Interviewer: A lone phenylalanine sits among the valines and arginines of this site, on a subtilase-type protease inhibitor from Micromonosporaceae.

The target is: MYSIRRAGVLALSLCAATATLAAGSPAQAAPTPAPASSGRVVLSVFPAEVGDETPRVAVLRCDVDGGTHRLAKTACDELRAVDGDVAALADDEAICTREYRPVTAVAVGVWRGEPLTYRATFSNRCILLSATGNVFNF

The starting design, an 82-residue minibinder, is: SDEEFAREFERRVDAGDPDVLEALAEGMAGPEGSQEALAEFARRLAEYDDDDDDDSDEEIARRLQRALRRARKELARRRRQQ

Modelled complex:
Amino acid sequence: MYSIRRAGVLALSLCAATATLAAGSPAQAAPTPAPASSGRVVLSVFPAEVGDETPRVAVLRCDVDGGTHRLAKTACDELRAVDGDVAALADDEAICTREYRPVTAVAVGVWRGEPLTYRATFSNRCILLSATGNVFNF
Amino acid sequence: SDEEFAREFERRVDAGDPDVLEALAEGMAGPEGSQEALAEFARRLAEYDDDDDDDSDEEIARRLQRALRRARKELARRRRQQ
């Protein structure tokens, strides 16, 4: 009984699918607008070694491209381009000093309904920014 | 552990506890092995903070900054005492 349904339905579906490949897709219509909760992320940058310095913290809201991040729109544009994958922002062509002042960057939040987490330690801020664009530029 | 961290976070969120930012700060300051707990934490934190009241993002950032500073100092103190 079960196998009869699979065989018959699959054959009909294949015929329909091939007929539409040559047609221009109606993808030119703008789909749904960007969701209001496209991303909400808390960000921090702090020296890897604990001392007297205060951690830096920013709130980033990518539904309205706002929060406390001084470059919120730029950071949100960069995150949208990689669909929230902070690691994908790395710039292999950046040139940085070899100064050793290690910094840790942490991101925690939600991006398009999925958790967004990022944690990495870099040997200095220049390398942090080369790896993460403007997301941690505050 | 990450499971312990996630259970404690759930209890604080269910209670409407303002210490949610303290728990987040401990996760951010803690060891790198807590990423899955942080991801679950972030989802629940976002749902908890969904009431669009007048708490400013600046106030949230300041509270988290203070909590993070405390958490980092406490972790450093524990390492010196081992």

How do they meet?

Designer: Every structure and binding outcome here is computed, not measured. Binder helices 2, 3 and 4 lie against the target's strands and adjoining loops, with helix 4 covering that phenylalanine, Phe46. Each round modifies the running best, initially the starting design.

Interviewer: Does Ala29→His with Ala61→Ile give better affinity?

Designer: No, far poorer predicted affinity. Ala29 in helix 2 grazes the target's Arg119, and Ala61 in helix 4 its Val57, Val59 and Thr68. The variant cannot be placed reliably. Crowding is possible, but neither substitution can be singled out.

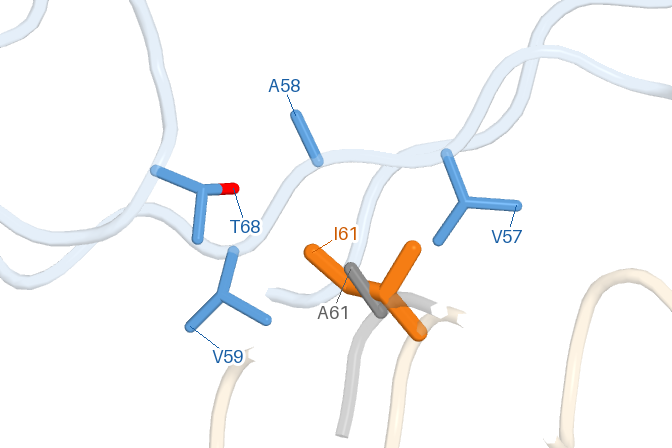
Ala61→Ile near target Val57, Val59 and Thr68, with the old side chain gray, the new one orange and target residues blue. Here and below, any dashes link polar atoms that lie close in one sampled model; some don't hold up in repeat predictions, and the text doesn't count them.

Interviewer: Describe Met28→Glu with Lys73→Val.

Designer: Decline, as modelled. Met28 in helix 2 rests on the target's Ser44 and Val106, and its backbone hydrogen-bonds to Arg119. Glutamate keeps none of this and the pose shifts, perhaps because a charge suits that partly nonpolar patch poorly. Binder position 73 only skims the target either way.

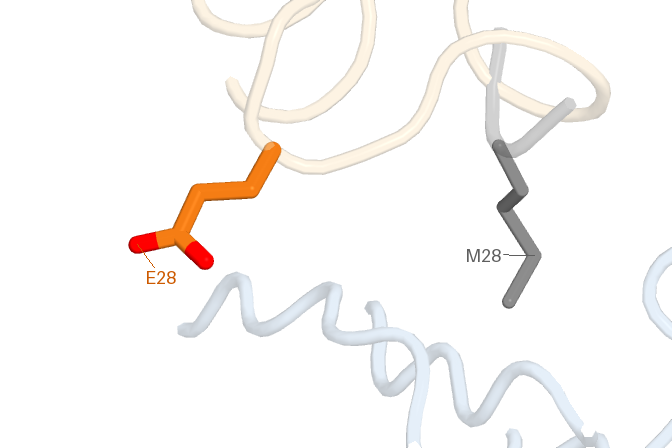
Met28→Glu, with the old binder overlaid on the new pose and no target residue near enough to draw.

Interviewer: Rank Leu24→Lys with Arg72→Met against the running best.

Designer: The running best is predicted to bind far more strongly. Lysine loses the nonpolar contact Leu24 makes with the target's Val108. Methionine in helix 4 still covers the target's Phe46, but cannot supply arginine's hydrogen bond to the Pro47 backbone. Either loss could matter.

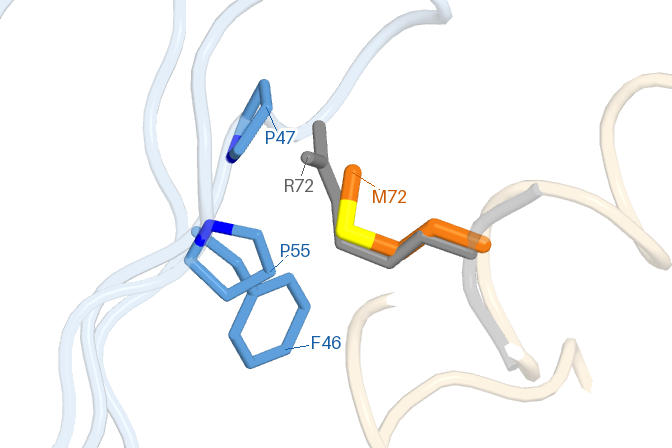
Arg72→Met near target Phe46, Pro47 and Pro55, with the old binder overlaid on the new pose.

Interviewer: Would Ala29→Leu with Arg72→Val be a gain or a loss?

Designer: A large predicted loss. Leu29 reaches the target's Phe46, but the short Val72 gives up arginine's hold on Phe46, Val50 and the Pro47 backbone. The new contact apparently cannot compensate.

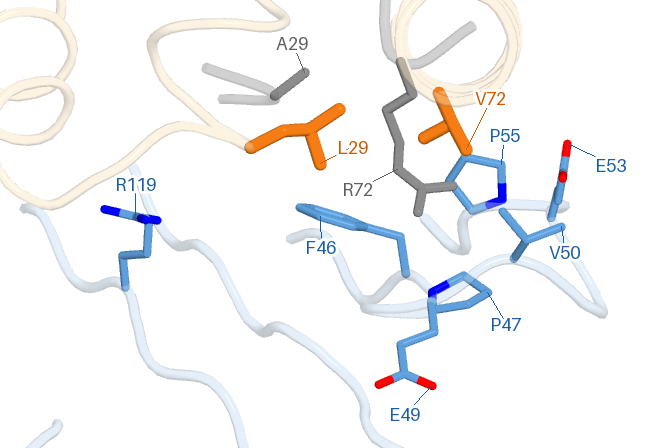
Arg72→Val and Ala29→Leu near target Phe46, Pro47, Val50 and Arg119.

Interviewer: Say what Leu68→Phe with Arg72→Met does to the interaction.

Designer: It is expected to loosen it greatly, and no reliable pose emerges. Leu68 in helix 4 fits against the target's Phe46 and Pro55, where a ring may be too bulky, though removing the binder's Arg72 could also explain it.

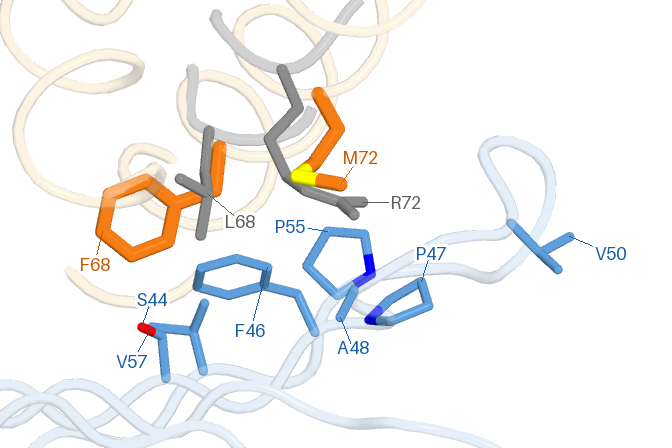
Arg72→Met and Leu68→Phe near target Phe46, Pro47 and Pro55.

Interviewer: Does Ala29→Val with Asp49→Met improve affinity?

Designer: Yes, predicted affinity is better, and this becomes the running best. Val29 reaches the target's Phe46. In helix 3, Asp49 only brushes the target's Arg40, whereas methionine lies against Arg40 and Arg61 and bonds to Arg61 through its backbone. Arginine's long carbon stem offers nonpolar surface, which may suit methionine. The binder's Leu45 also gains the target's Val42 and Val108, and binder Asp50 forms a salt bridge with Arg61. The credit belongs to the pair.

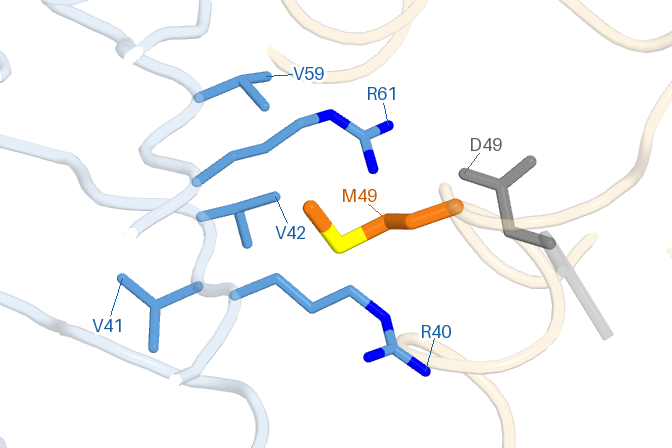
Asp49→Met near target Arg40, Val41, Val42 and Arg61.

Interviewer: What follows from Ala42→Arg with Arg69→Ser?

Designer: Decline, predicted to be steep. Ala42 in helix 3 nestles against the target's Gly109 and Pro115. Arginine finds no lasting contact, the pose shifts, and binder Met49 leaves the target's Arg61, suggesting too little room. Ser69 in helix 4 does settle against the target's Pro55.

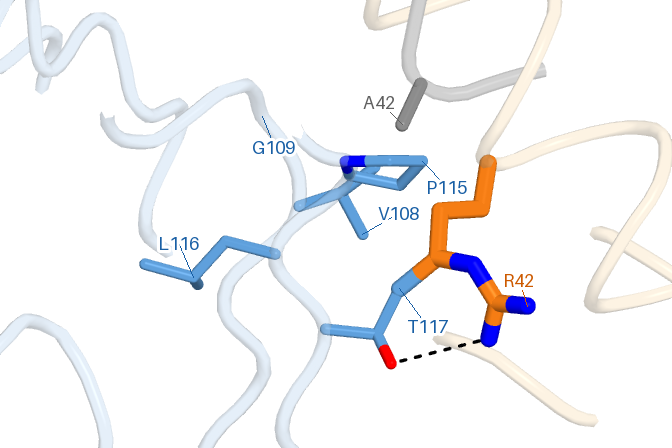
Ala42→Arg near target Gly109, Pro115 and Thr117.

Interviewer: Which binds more strongly, Ala42→Gly with Met49→Asp or the running best?

Designer: The running best, by a wide computed margin. Glycine loses the target's Gly109 and Pro115, and aspartate loses its Arg40 and Arg61, despite the complementary charge. The pose moves and binder Leu45 leaves both valines, so helix 3 seems to lose its seating.

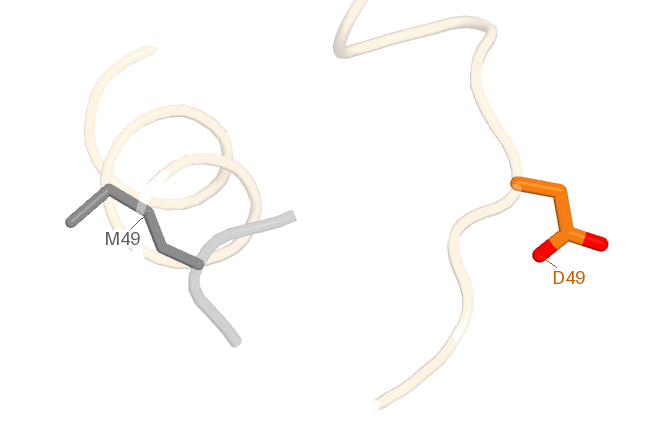
Met49→Asp, with the old binder overlaid on the new pose and no target residue near enough to draw.

Interviewer: Is Ala42→Asn with Glu58→Thr a gain or a loss?

Designer: A predicted loss. Asn42 keeps alanine's contacts and adds hydrogen bonds to the target's Thr117 and the backbones of Gly109 and Leu116. In helix 4, Thr58 mostly gives up the target's Thr68. That may be the cost, or the new bonds may not repay stripping water from an amide.

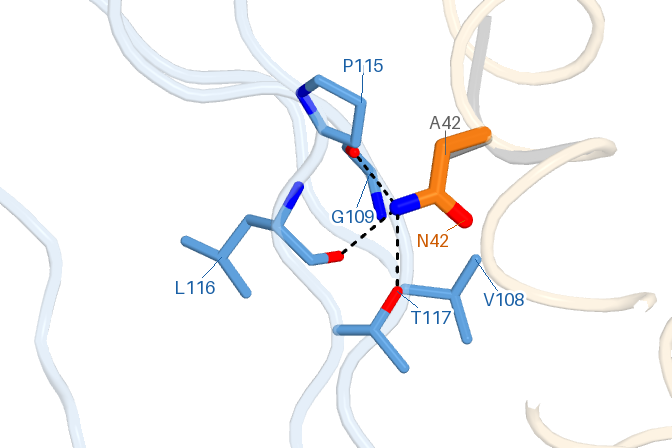
Ala42→Asn near target Gly109, Pro115, Leu116 and Thr117.

Interviewer: What does Ala46→Tyr with Ala76→Met do to the interaction?

Designer: It loosens the modelled interaction. Tyr46 in helix 3 keeps the target's Val110 and leans on Arg40, but binder Asp50 loses its salt bridge to Arg61. Met76 in helix 4 touches the target's Val50 less than alanine does. Extra bulk seems unhelpful in this pair.

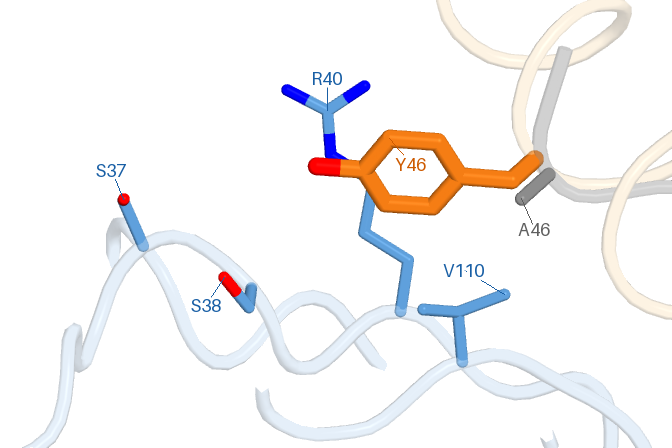
Ala46→Tyr near target Arg40 and Val110.

Interviewer: Does Gln35→Glu with Leu38→Arg give better affinity?

Designer: Yes, better predicted affinity, and both helix 3 substitutions carry forward. Position 35 has no lasting contact either way, and Arg38 merely grazes the target's Thr117, as leucine does along with Val108. Elsewhere, binder Met28 gains target Ser44, while Met49 and Gln65 lose packing against target Arg61 and Val57, respectively. The contacts don't explain the improvement.

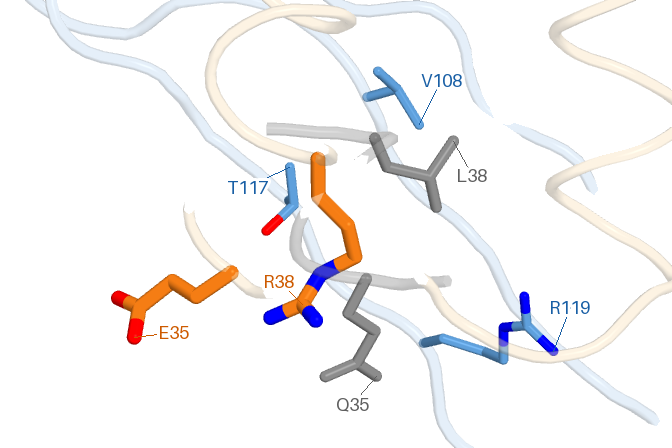
Leu38→Arg and Gln35→Glu near target Val108, Thr117 and Arg119.

Interviewer: Give a verdict on Ile60→Leu with Leu68→Ile.

Designer: Decline, and a large one in the prediction. Both helix 4 positions keep their target partners, Val59 and Pro55, with only the branching altered. Binder Met28 loses target Ser44, and binder Ala46 loses a backbone hydrogen bond to Arg40, so small shape changes may travel across the interface.

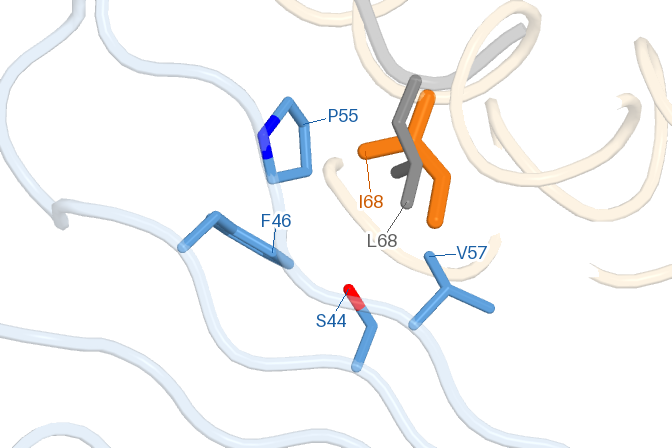
Leu68→Ile near target Phe46, Pro55 and Val57.

Interviewer: Rank Leu68→Ile with Arg69→Glu against the running best.

Designer: They look equivalent in predicted binding, so the running best stays. Ile68 touches the target's Phe46 as well as Pro55, while Glu69 trades a hydrogen bond to target Thr54 for contact with Pro55. Isoleucine seems tolerable in this pairing.

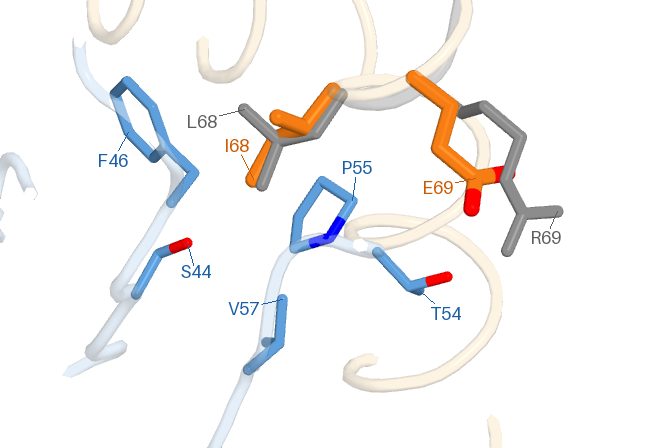
Leu68→Ile and Arg69→Glu near target Phe46, Thr54 and Pro55.

Interviewer: Would Leu24→Val with Ile60→Leu be a gain or a loss?

Designer: Neither, as computed, and the pair is not kept. Val24 retains the target's Val108 but not Val42, and Leu60 retains its Val59. Leu60 and Ile68 are thus each tolerated with other partners, and the contacts don't settle why they fare so poorly together.

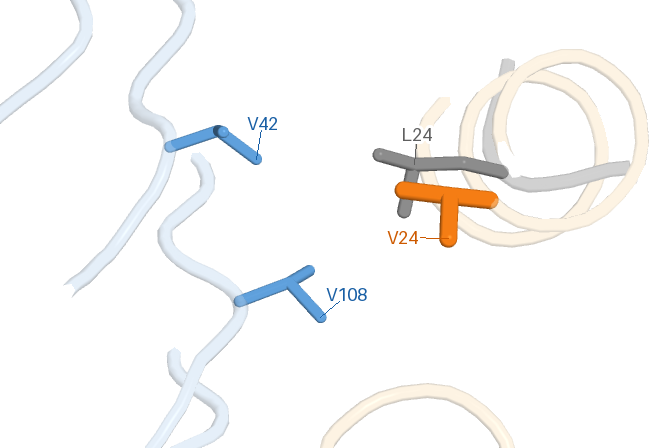
Leu24→Val near target Val42 and Val108.

Interviewer: Say what Ala42→Gly with Arg69→Glu does to the interaction.

Designer: It is predicted to loosen it sharply. Without alanine's methyl, Gly42 loses the target's Pro115 and only skims Gly109. Binder Ala46 loses its bond to target Arg40, and Met49 leaves target Val42. Glu69 keeps the hydrogen bond to target Thr54 and appears in an earlier neutral round, making glycine the likelier cause.

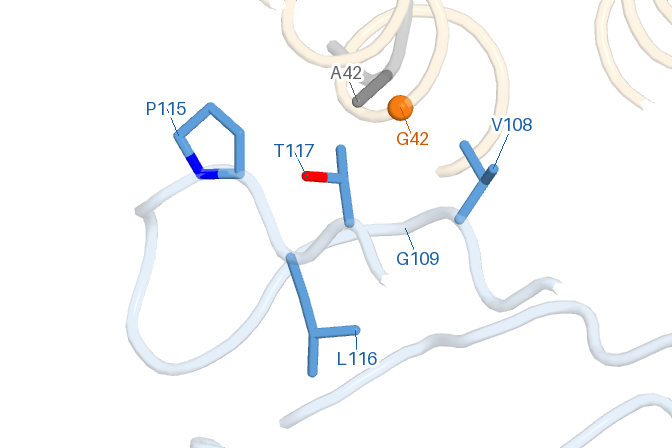
Ala42→Gly near target Val108, Gly109 and Pro115.

Interviewer: Does Ala23→Asp with Ala42→Gly improve affinity?

Designer: No, predicted affinity is poorer. Position 23 in helix 2 has no stable contact before or after. Gly42 again gives up the target's Pro115, and binder Leu45, Ala46 and Met49 each lose a contact, which suggests the methyl helps seat helix 3.

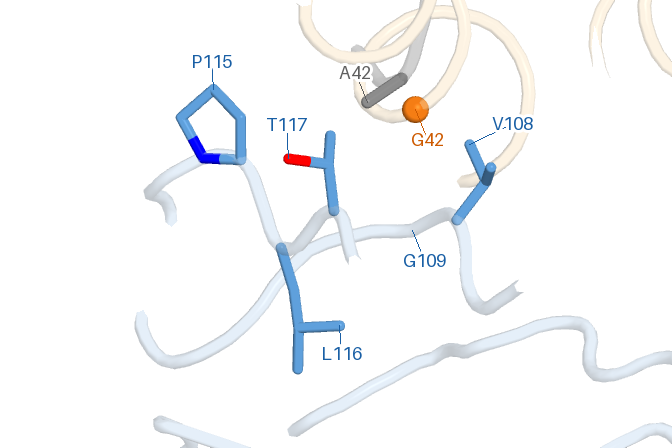
Ala42→Gly beside target Gly109, Pro115 and Thr117.

Interviewer: Describe Gly27→Trp with Ala42→Tyr.

Designer: Decline, modelled as severe. Trp27 in helix 2 keeps the backbone bond to the target's Arg119 and adds Val108. Tyr42 reaches the target's Val108, Pro115 and Thr117 but leaves Gly109, while binder Arg43, Leu45 and Ala46 lose contacts. The rings may prop helix 3 away.

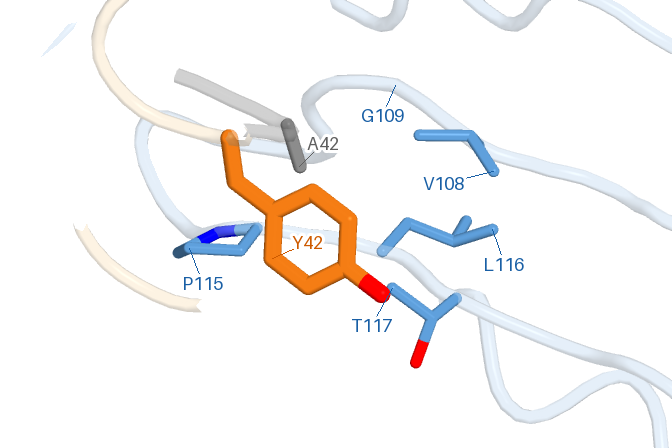
Ala42→Tyr near target Val108, Pro115 and Thr117.

Interviewer: Which design is best overall?

Designer: The one carrying Ala29→Val, Asp49→Met, Gln35→Glu and Leu38→Arg. It is predicted to bind far better than the start, with a confidently modelled interface.

Its sequence is: SDEEFAREFERRVDAGDPDVLEALAEGMVGPEGSEEARAEFARRLAEYMDDDDDDSDEEIARRLQRALRRARKELARRRRQQ

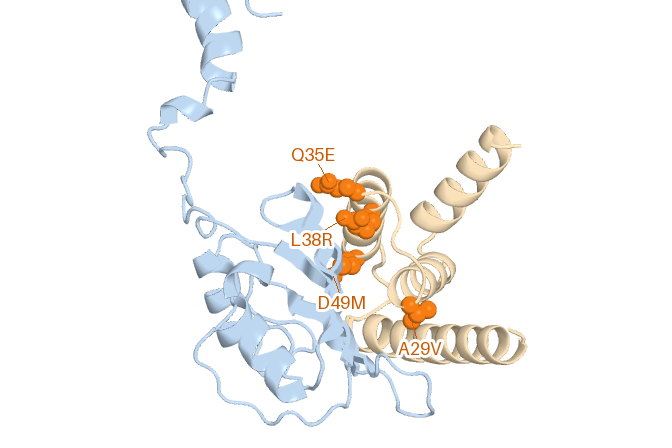
The whole complex, with the target pale blue, the binder pale orange and the substituted side chains as orange spheres.

Interviewer: What does this target want from a binder?

Designer: The predictions favor nonpolar side chains of moderate size over the target's valines and Phe46: binder Leu24, Met28, Val29, Leu45, Ile60 and Leu64, with Leu68 on target Pro55. They favor alanine at binder position 42, against Gly109 and Pro115, and methionine at 49, along the target's Arg40 to Val42. Polar contacts surround this core. Binder Asp50 and Asp57 pair with target Arg61, binder Glu32 and the nearby backbone hold Arg119, and binder Arg72 covers Phe46 while bonding to the target backbone. Glu35 and Arg38 are favored together, for unclear reasons.

They argue against replacing the binder's Ala42 or Arg72, putting charge at 24 or 28, returning to aspartate at 49, or enlarging 46 and 76 together. Because every substitution comes paired, each single-position preference remains an inference.